# Shaping a minibinder against a RelE/StbE family toxin

Our target is an mRNA interferase toxin of the RelE/StbE family, part of a type II toxin-antitoxin system from Paracoccaceae.

Here is its sequence: MPSARPDWTDEARQDLAAIIAYIAADNPAAADAFLDRIIDRTDSLPHHPHAFRKGRLPGTREMVLHPHYILVYAPRADGILILRLLHSARNWP

And here is the 85-residue minibinder we start from: MESEKDEKMARKLVKLALILAKAFAEKVFEKRRKKGGGSESEFESEEEYRKIFTAAALKALIKLYLIFPDISPELLIRPFEELLR

Predicted starting complex, target first:
């Protein structure tokens, strides 16, 4: 497929950076492992765009990355758009 | 405008890479010290630590670049080199 790697919104990129920093402040090894998991799981999304549960917003889906973190994404005709990376207890939208 | 966002994000990602590298290098260096014994000089141990740290930092930066490939490598590399000195 031509667009193998997902796109990230600016908000999703900020979410990633904030969460990695938060985890790293307490447990840098866990933050590194979480980053590895994010890379692995997002690289697989274009191959299985509808594999995960439907999201809270129409047209979105949610992938659990960790017991407390979810990735919100939208499958599109031209690939995957990652919208947010959220702590699961957070109100969103 | 997006270029400024990319520069700001790039600096943040480099700092994250160095934080991850420090924690990893400390664990690896501690493990090597226990395994190899501590007969080396303090200077040699510091040089070994910096080699481990540099390798870990480069690995972390490459992982971050895989996620954000639309960020210019120059935006990541220069602050990375400045912080490793």
């Amino acid at each position: 497929m031509p667009s193998a790697r997902p796109d990230w919104t600016d908000e999703a990129r900020q979410d990633l950076a904030a969460i990695i920093a938060y985890i790293a402040a307490d447990n840098p090894a866990a933050a590194d492992a979480f980053l590895d998991r994010i890379i692995d799981r997002t690289d697989s999304l274009p191959h299985h765009p509808h594999a995960f549960r439907k999201g809270r917003l129409p047209g979105t889906r949610e992938m659990v990355l960790h017991p407390h973190y979810i990735l919100v994404y939208a499958p599109r005709a031209d690939g995957i758009l990652i919208l947010r990376l959220l702590h699961s207890a957070r109100n969103w939208p | 405008m997006e270029s400024e966002k990319d520069e700001k994000m790039a600096r943040k990602l480099v700092k994250l890479a160095l934080i991850l590298a420090k924690a990893f290098a400390e664990k690896v260096f501690e493990k090597r010290r226990k395994k190899g014994g501590g007969s080396e000089s303090e200077f040699e141990s510091e040089e070994e630590y910096r080699k481990i740290f540099t390798a870990a930092a480069l690995k972390a930066l490459i992982k971050l670049y895989l996620i954000f490939p639309d960020i210019s490598p120059e935006l990541l590399i220069r602050p990375f080199e400045e912080l490793l000195r």

The site on the target is mostly helical. One stretch runs from Asp10 to Ala24, another from Pro28 to Ile39, and Arg5 and Trp8 contribute from a loop, so we face a mix of nonpolar and charged side chains.

Every structure and outcome here comes from computed predictions of the interface, with nothing measured. We compare each variant with its parent, the best design up to that point.

## 1. Positions 67 and 69

We begin with threonine in place of Ile67 and leucine in place of Pro69, and predicted affinity falls. The first edit makes a side chain on the binder's second helix more polar, and the second removes a rigid residue from the following loop. Neither design can be placed reliably on the target, so contacts cannot tell us why.

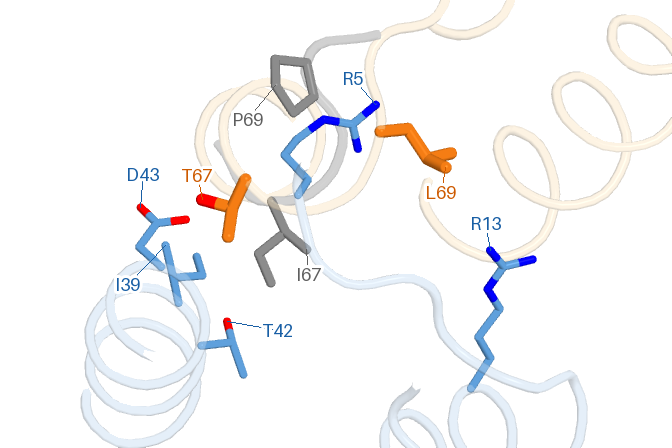
Threonine in place of Ile67 and leucine in place of Pro69 near target Arg5, Arg13 and Ile39, with the parent laid onto the new pose, old side chains gray, new ones orange and target residues blue. Dashes in these pictures mark polar contacts in a single prediction; some don't hold up in repeat predictions, and the text doesn't count them.

## 2. Positions 20 and 67

Histidine in place of Leu20, with leucine in place of Ile67, leaves predicted affinity about the same. This variant does settle on the target: His20, on the binder's first helix, meets target Ala24 and Pro28 and hydrogen-bonds to the Pro28 backbone, while Leu67 rests against target Ile38 and Ile39. Those plausible contacts bring no advantage, so we keep the starting design.

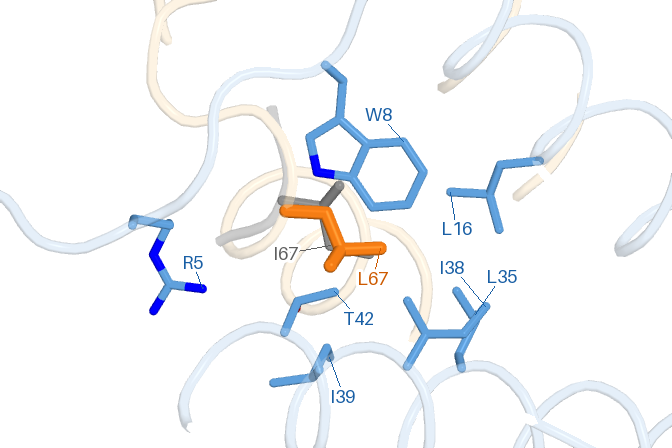
Leucine in place of Ile67, with target Trp8, Leu35, Ile38 and Ile39.

## 3. Positions 67 and 68

With methionine in place of Ile67 and alanine in place of Phe68, the variant is predicted to bind more weakly. Its placement is uncertain, like the parent's. Losing the loop's aromatic ring may remove useful nonpolar surface, but we cannot separate the two edits.

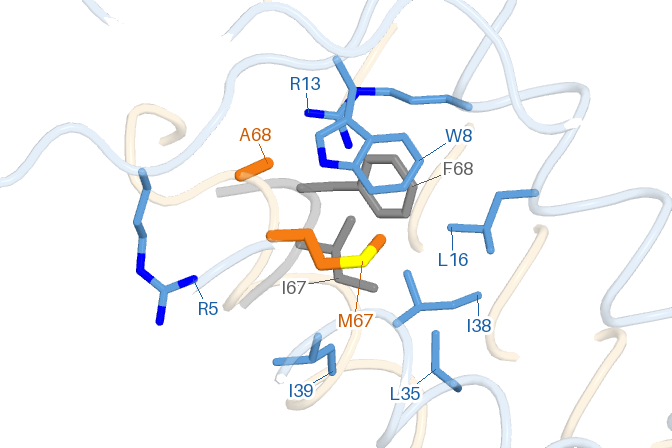
Methionine in place of Ile67 and alanine in place of Phe68, near target Trp8, Arg13 and Leu16.

## 4. Position 70

Histidine in place of Asp70 is expected to help. The binder now has a defined placement, with this loop residue lying against target Arg13. A histidine ring can stack on arginine's flat guanidinium group, which may explain why it does better than aspartate, the obvious choice by charge. This variant becomes the parent.

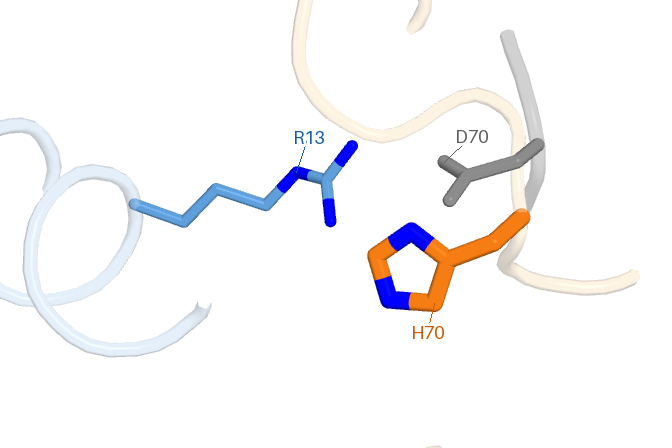
Histidine in place of Asp70, beside target Arg13.

## 5. Position 6

Glutamate in place of Asp6 is expected to hurt. The edit keeps the negative charge and lengthens a first-helix side chain by one carbon. Neither residue holds a lasting contact with the target, so the interface leaves this loss unexplained.

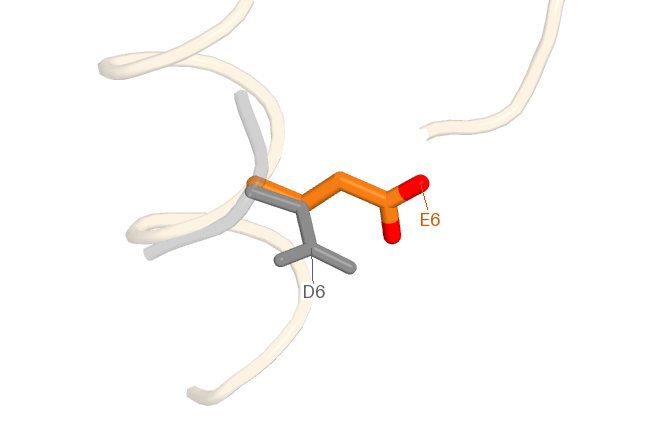
Glutamate in place of Asp6, with no target residue close enough to draw.

## 6. Positions 27 and 68

Next come arginine in place of Lys27 and valine in place of Phe68, and predicted affinity falls sharply. In the parent, Lys27 only grazes target Ala29, whereas Phe68 sits against target Arg13 and Leu16. The variant loses its defined placement. We can suspect that valine is too short to stand in for the ring, though the pair doesn't isolate that.

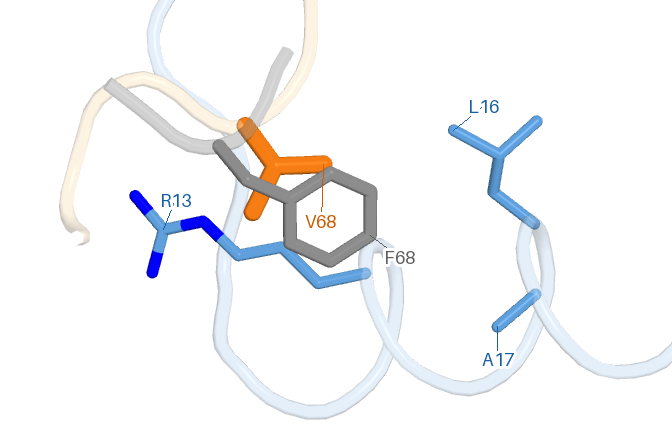
Valine in place of Phe68, near target Arg13, Leu16 and Ala17.

## 7. Positions 19 and 66

A variant with tryptophan in place of both Ile19 and Leu66 is predicted to bind far more weakly. Beforehand, Ile19 on the first helix meets target Pro28, and Leu66 on the second meets target Arg5 and Ile39. Afterward, no reliable arrangement emerges. The large rings may be too bulky at one or both positions.

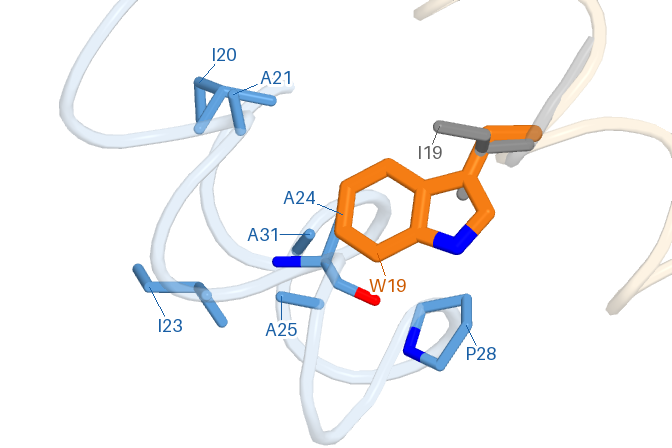
Tryptophan in place of Ile19, laid onto the parent's pose near target Ile20, Ala24 and Pro28.

## 8. Positions 16 and 19

With isoleucine in place of Leu16 and valine in place of Ile19, predicted affinity rises. On the first helix, position 16 shifts from target Ile20 and Ala21 to Ala17 and Ala21, while Val19 keeps the contact with target Pro28. Binder Met9 also picks up target Ala17. Compact side chains may let this helix settle better against an alanine-rich surface. The edits share the credit, and we carry both forward.

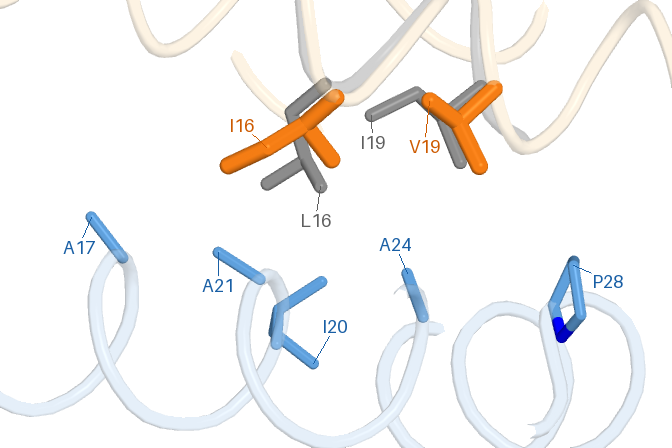
Isoleucine in place of Leu16 and valine in place of Ile19, with target Ala17, Ile20, Ala21 and Pro28.

## 9. Position 64

Put phenylalanine in place of Leu64, and the design is predicted to bind more tightly. Both side chains reach from the second helix to target Leu35. Since the partner is unchanged, a reasonable inference is that the broader ring fills this nonpolar space better. Phe64 joins the parent.

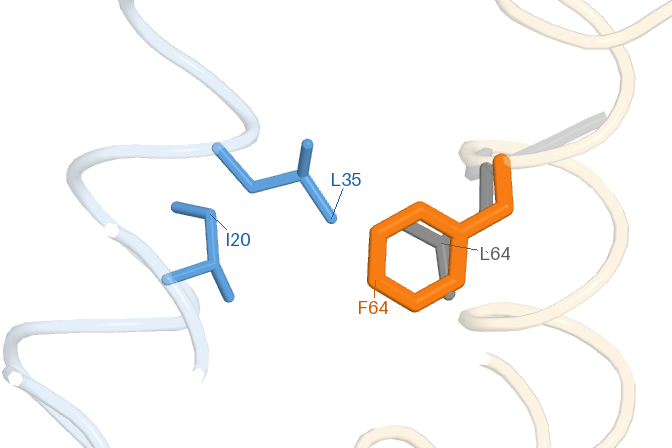
Phenylalanine in place of Leu64, near target Ile20 and Leu35.

## 10. Position 27

Arginine in place of Lys27, this time alone, makes little difference to predicted affinity. Neither positive side chain consistently engages the target, and we keep lysine. This points toward Val68 as the trouble in variant 6, although the parent has changed since then.

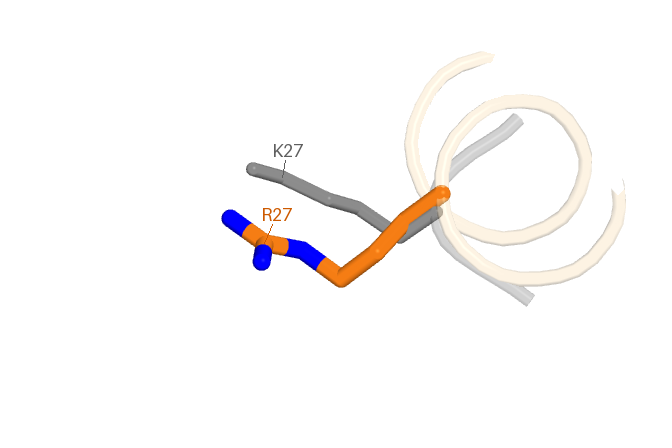
Arginine in place of Lys27, with no target residue in range.

## 11. Position 68

With aspartate in place of Phe68, predicted affinity falls. The ring lies against target Arg13 and Leu16; aspartate meets Trp8 and forms a salt bridge with Arg13, but leaves Leu16.

The changes spread. Binder Met9 gains target Arg13, and the backbones of binder Leu66 and Ile67 gain hydrogen bonds to target Arg5 and Trp8. Meanwhile Ile67 loses its backbone bond to Arg13, and binder Val19 and Leu20 lose target Pro28 and Asp32, respectively. The new polar contacts apparently cannot repay the lost ring and the shifted interface.

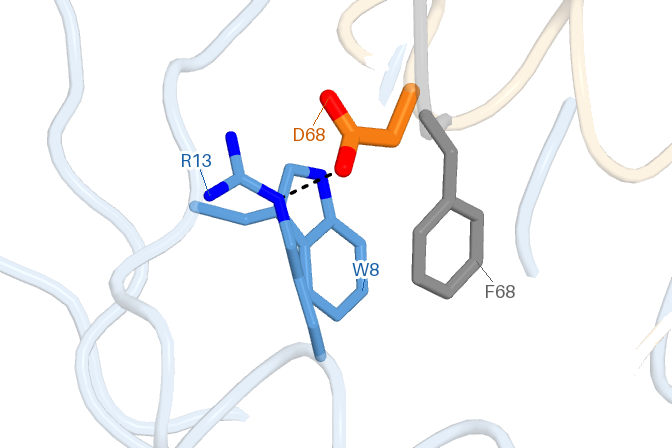
Aspartate in place of Phe68 near target Trp8 and Arg13, with the parent laid onto the new pose.

## 12. Position 31

Glutamate in place of Lys31 is expected neither to help nor to hurt. This first-helix position has no persistent target partner before or after, which probably explains why reversing its charge is tolerated. The parent stays.

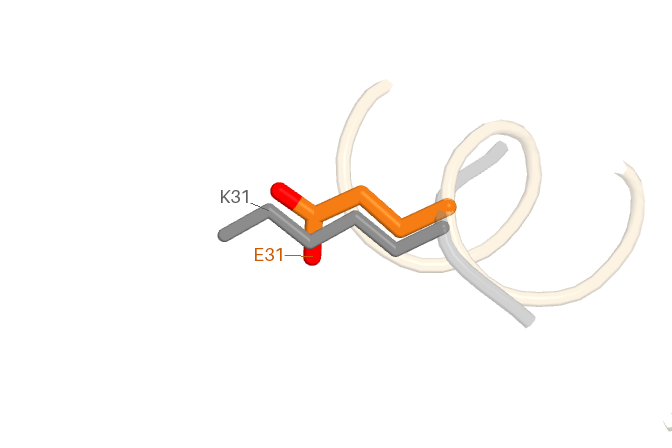
Glutamate in place of Lys31, with no target residue near enough to show.

## 13. Position 23

Glycine in place of Ala23 leaves predicted affinity roughly level. Alanine rests on target Pro28, which glycine only brushes, and binder Val19 loses its contact with that proline too. This edge of the interface seems to tolerate some loosening, but we retain alanine.

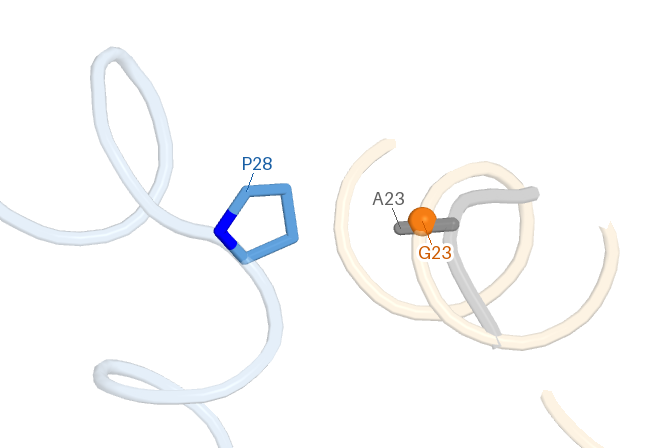
Glycine in place of Ala23, beside target Pro28.

## 14. Position 21

With glycine in place of the binder's Ala21, the variant is predicted to bind about as well as the parent. Neither residue keeps hold of the target, though binder Lys12 gains a contact with target Ala17. Glycine generally makes helices less stable, yet no net cost shows here. We leave the edit behind.

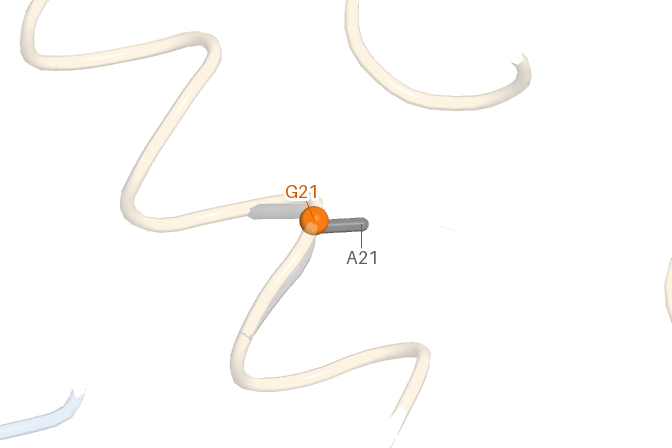
Glycine in place of binder Ala21, with no target residue within drawing distance.

## 15. Position 1

Proline in place of Met1 has essentially no effect on predicted affinity. At the very tip of the binder, neither residue has a regular target partner, and the parent is unchanged.

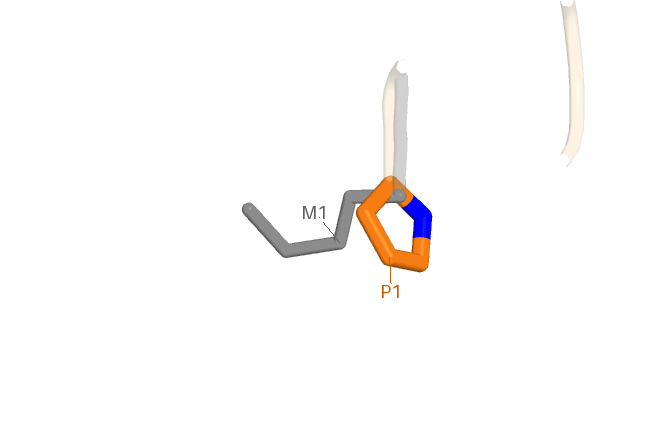
Proline in place of Met1, with no target residue nearby.

## 16. Position 69

Threonine in place of Pro69 is expected to hurt badly. Both residues merely skim target Arg13, and binder His70 even gains a hydrogen bond to it, so the contacts don't account for the drop. Proline restricts the backbone, and it may hold this loop in a shape that presents Phe68 and His70 to the target.

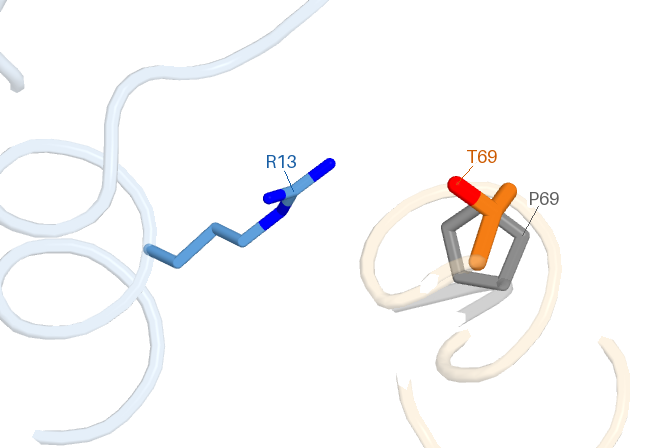
Threonine in place of Pro69, near target Arg13.

## 17. Positions 9 and 70

Alanine in place of Met9, together with glutamine in place of His70, gives a variant predicted to bind more weakly. Position 9 trades target Gln14 and Ala17 for Arg13, while position 70 leaves Arg13 for glancing contacts with target Arg5, Pro6 and Asp7.

Elsewhere, binder Ile16 moves from target Ala21 to Ile20, and binder Val19 and Leu20 lose target Pro28 and Asp32. Binder Leu66 gains a backbone hydrogen bond to target Arg5, and Ile67 reaches target Ile38. The binder seems to slide into a less favorable position, and either edit could be responsible.

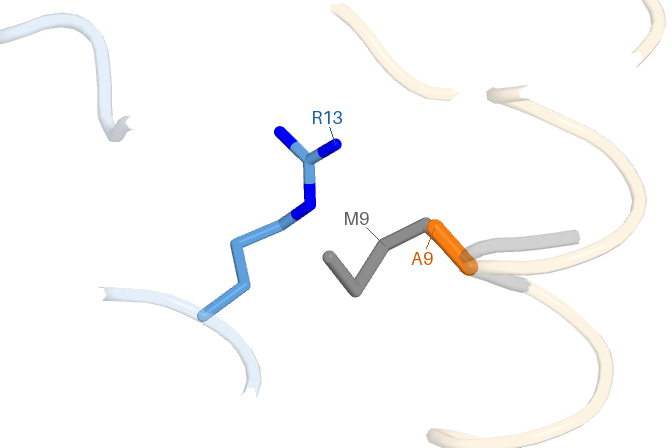
Alanine in place of Met9 near target Arg13, with the parent laid onto the new pose.

## 18. Position 20

With methionine in place of Leu20, predicted affinity falls steeply. Both side chains contact target Pro28, Ala31 and Asp32, and binder Ile67 adds target Ile39, so no lost partner explains it. Branched leucine may fit this spot more snugly than the longer, more flexible methionine.

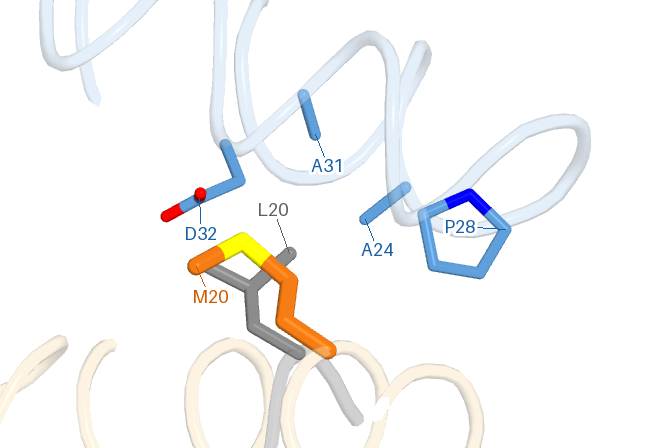
Methionine in place of Leu20, with target Ala24, Pro28, Ala31 and Asp32.

## What this target wants

The best design overall is variant 9: MESEKDEKMARKLVKIALVLAKAFAEKVFEKRRKKGGGSESEFESEEEYRKIFTAAALKALIKFYLIFPHISPELLIRPFEELLR

It carries Ile16, Val19, Phe64 and His70, has a confidently modelled interface, and is predicted to bind far more tightly than the starting design.

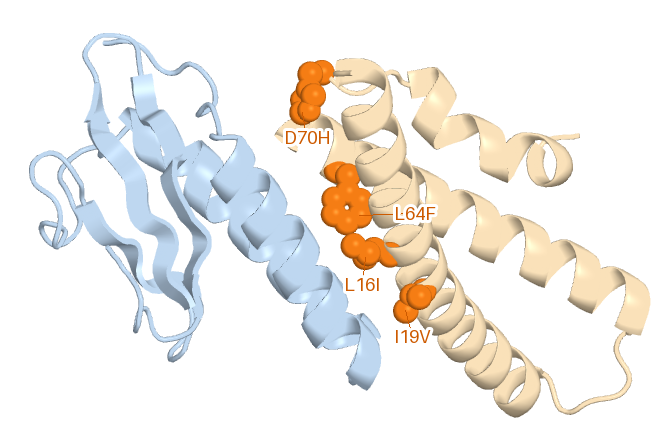
The whole final complex, with the target pale blue, the binder pale orange and side chains that differ from the start as orange spheres.

Along the binder's first helix, the predictions favor modestly sized nonpolar side chains: Ile16 against target Ala21, and Val19, Leu20 and Ala23 around target Pro28. Nearer the start of that helix, Met9 covers target Gln14 and Ala17, and Lys5 forms a salt bridge with target Asp10.

On the second helix, they favor an aromatic ring at position 64 against target Leu35. Binder Leu66 meets target Arg5 and Ile39, while Ile67 meets target Trp8 and Leu16 and makes a backbone hydrogen bond to Arg13. Binder Lys63 lies along target Leu35 and Ile39 and pairs with Asp32 and Asp36, though neither it nor Lys5 is tested by an edit.

In the loop, they favor phenylalanine at 68 against target Arg13 and Leu16, proline at 69, and histidine at 70 against Arg13.

Binder positions 1, 21, 23, 27 and 31 tolerate the single edits tried, without gain. The predictions argue against aspartate at 68 or 70, threonine at 69, methionine at 20, glutamate at 6, and paired tryptophans at 19 and 66. Overall, they favor a close nonpolar fit along the helices and a proline-braced loop that offers rings to target Arg13.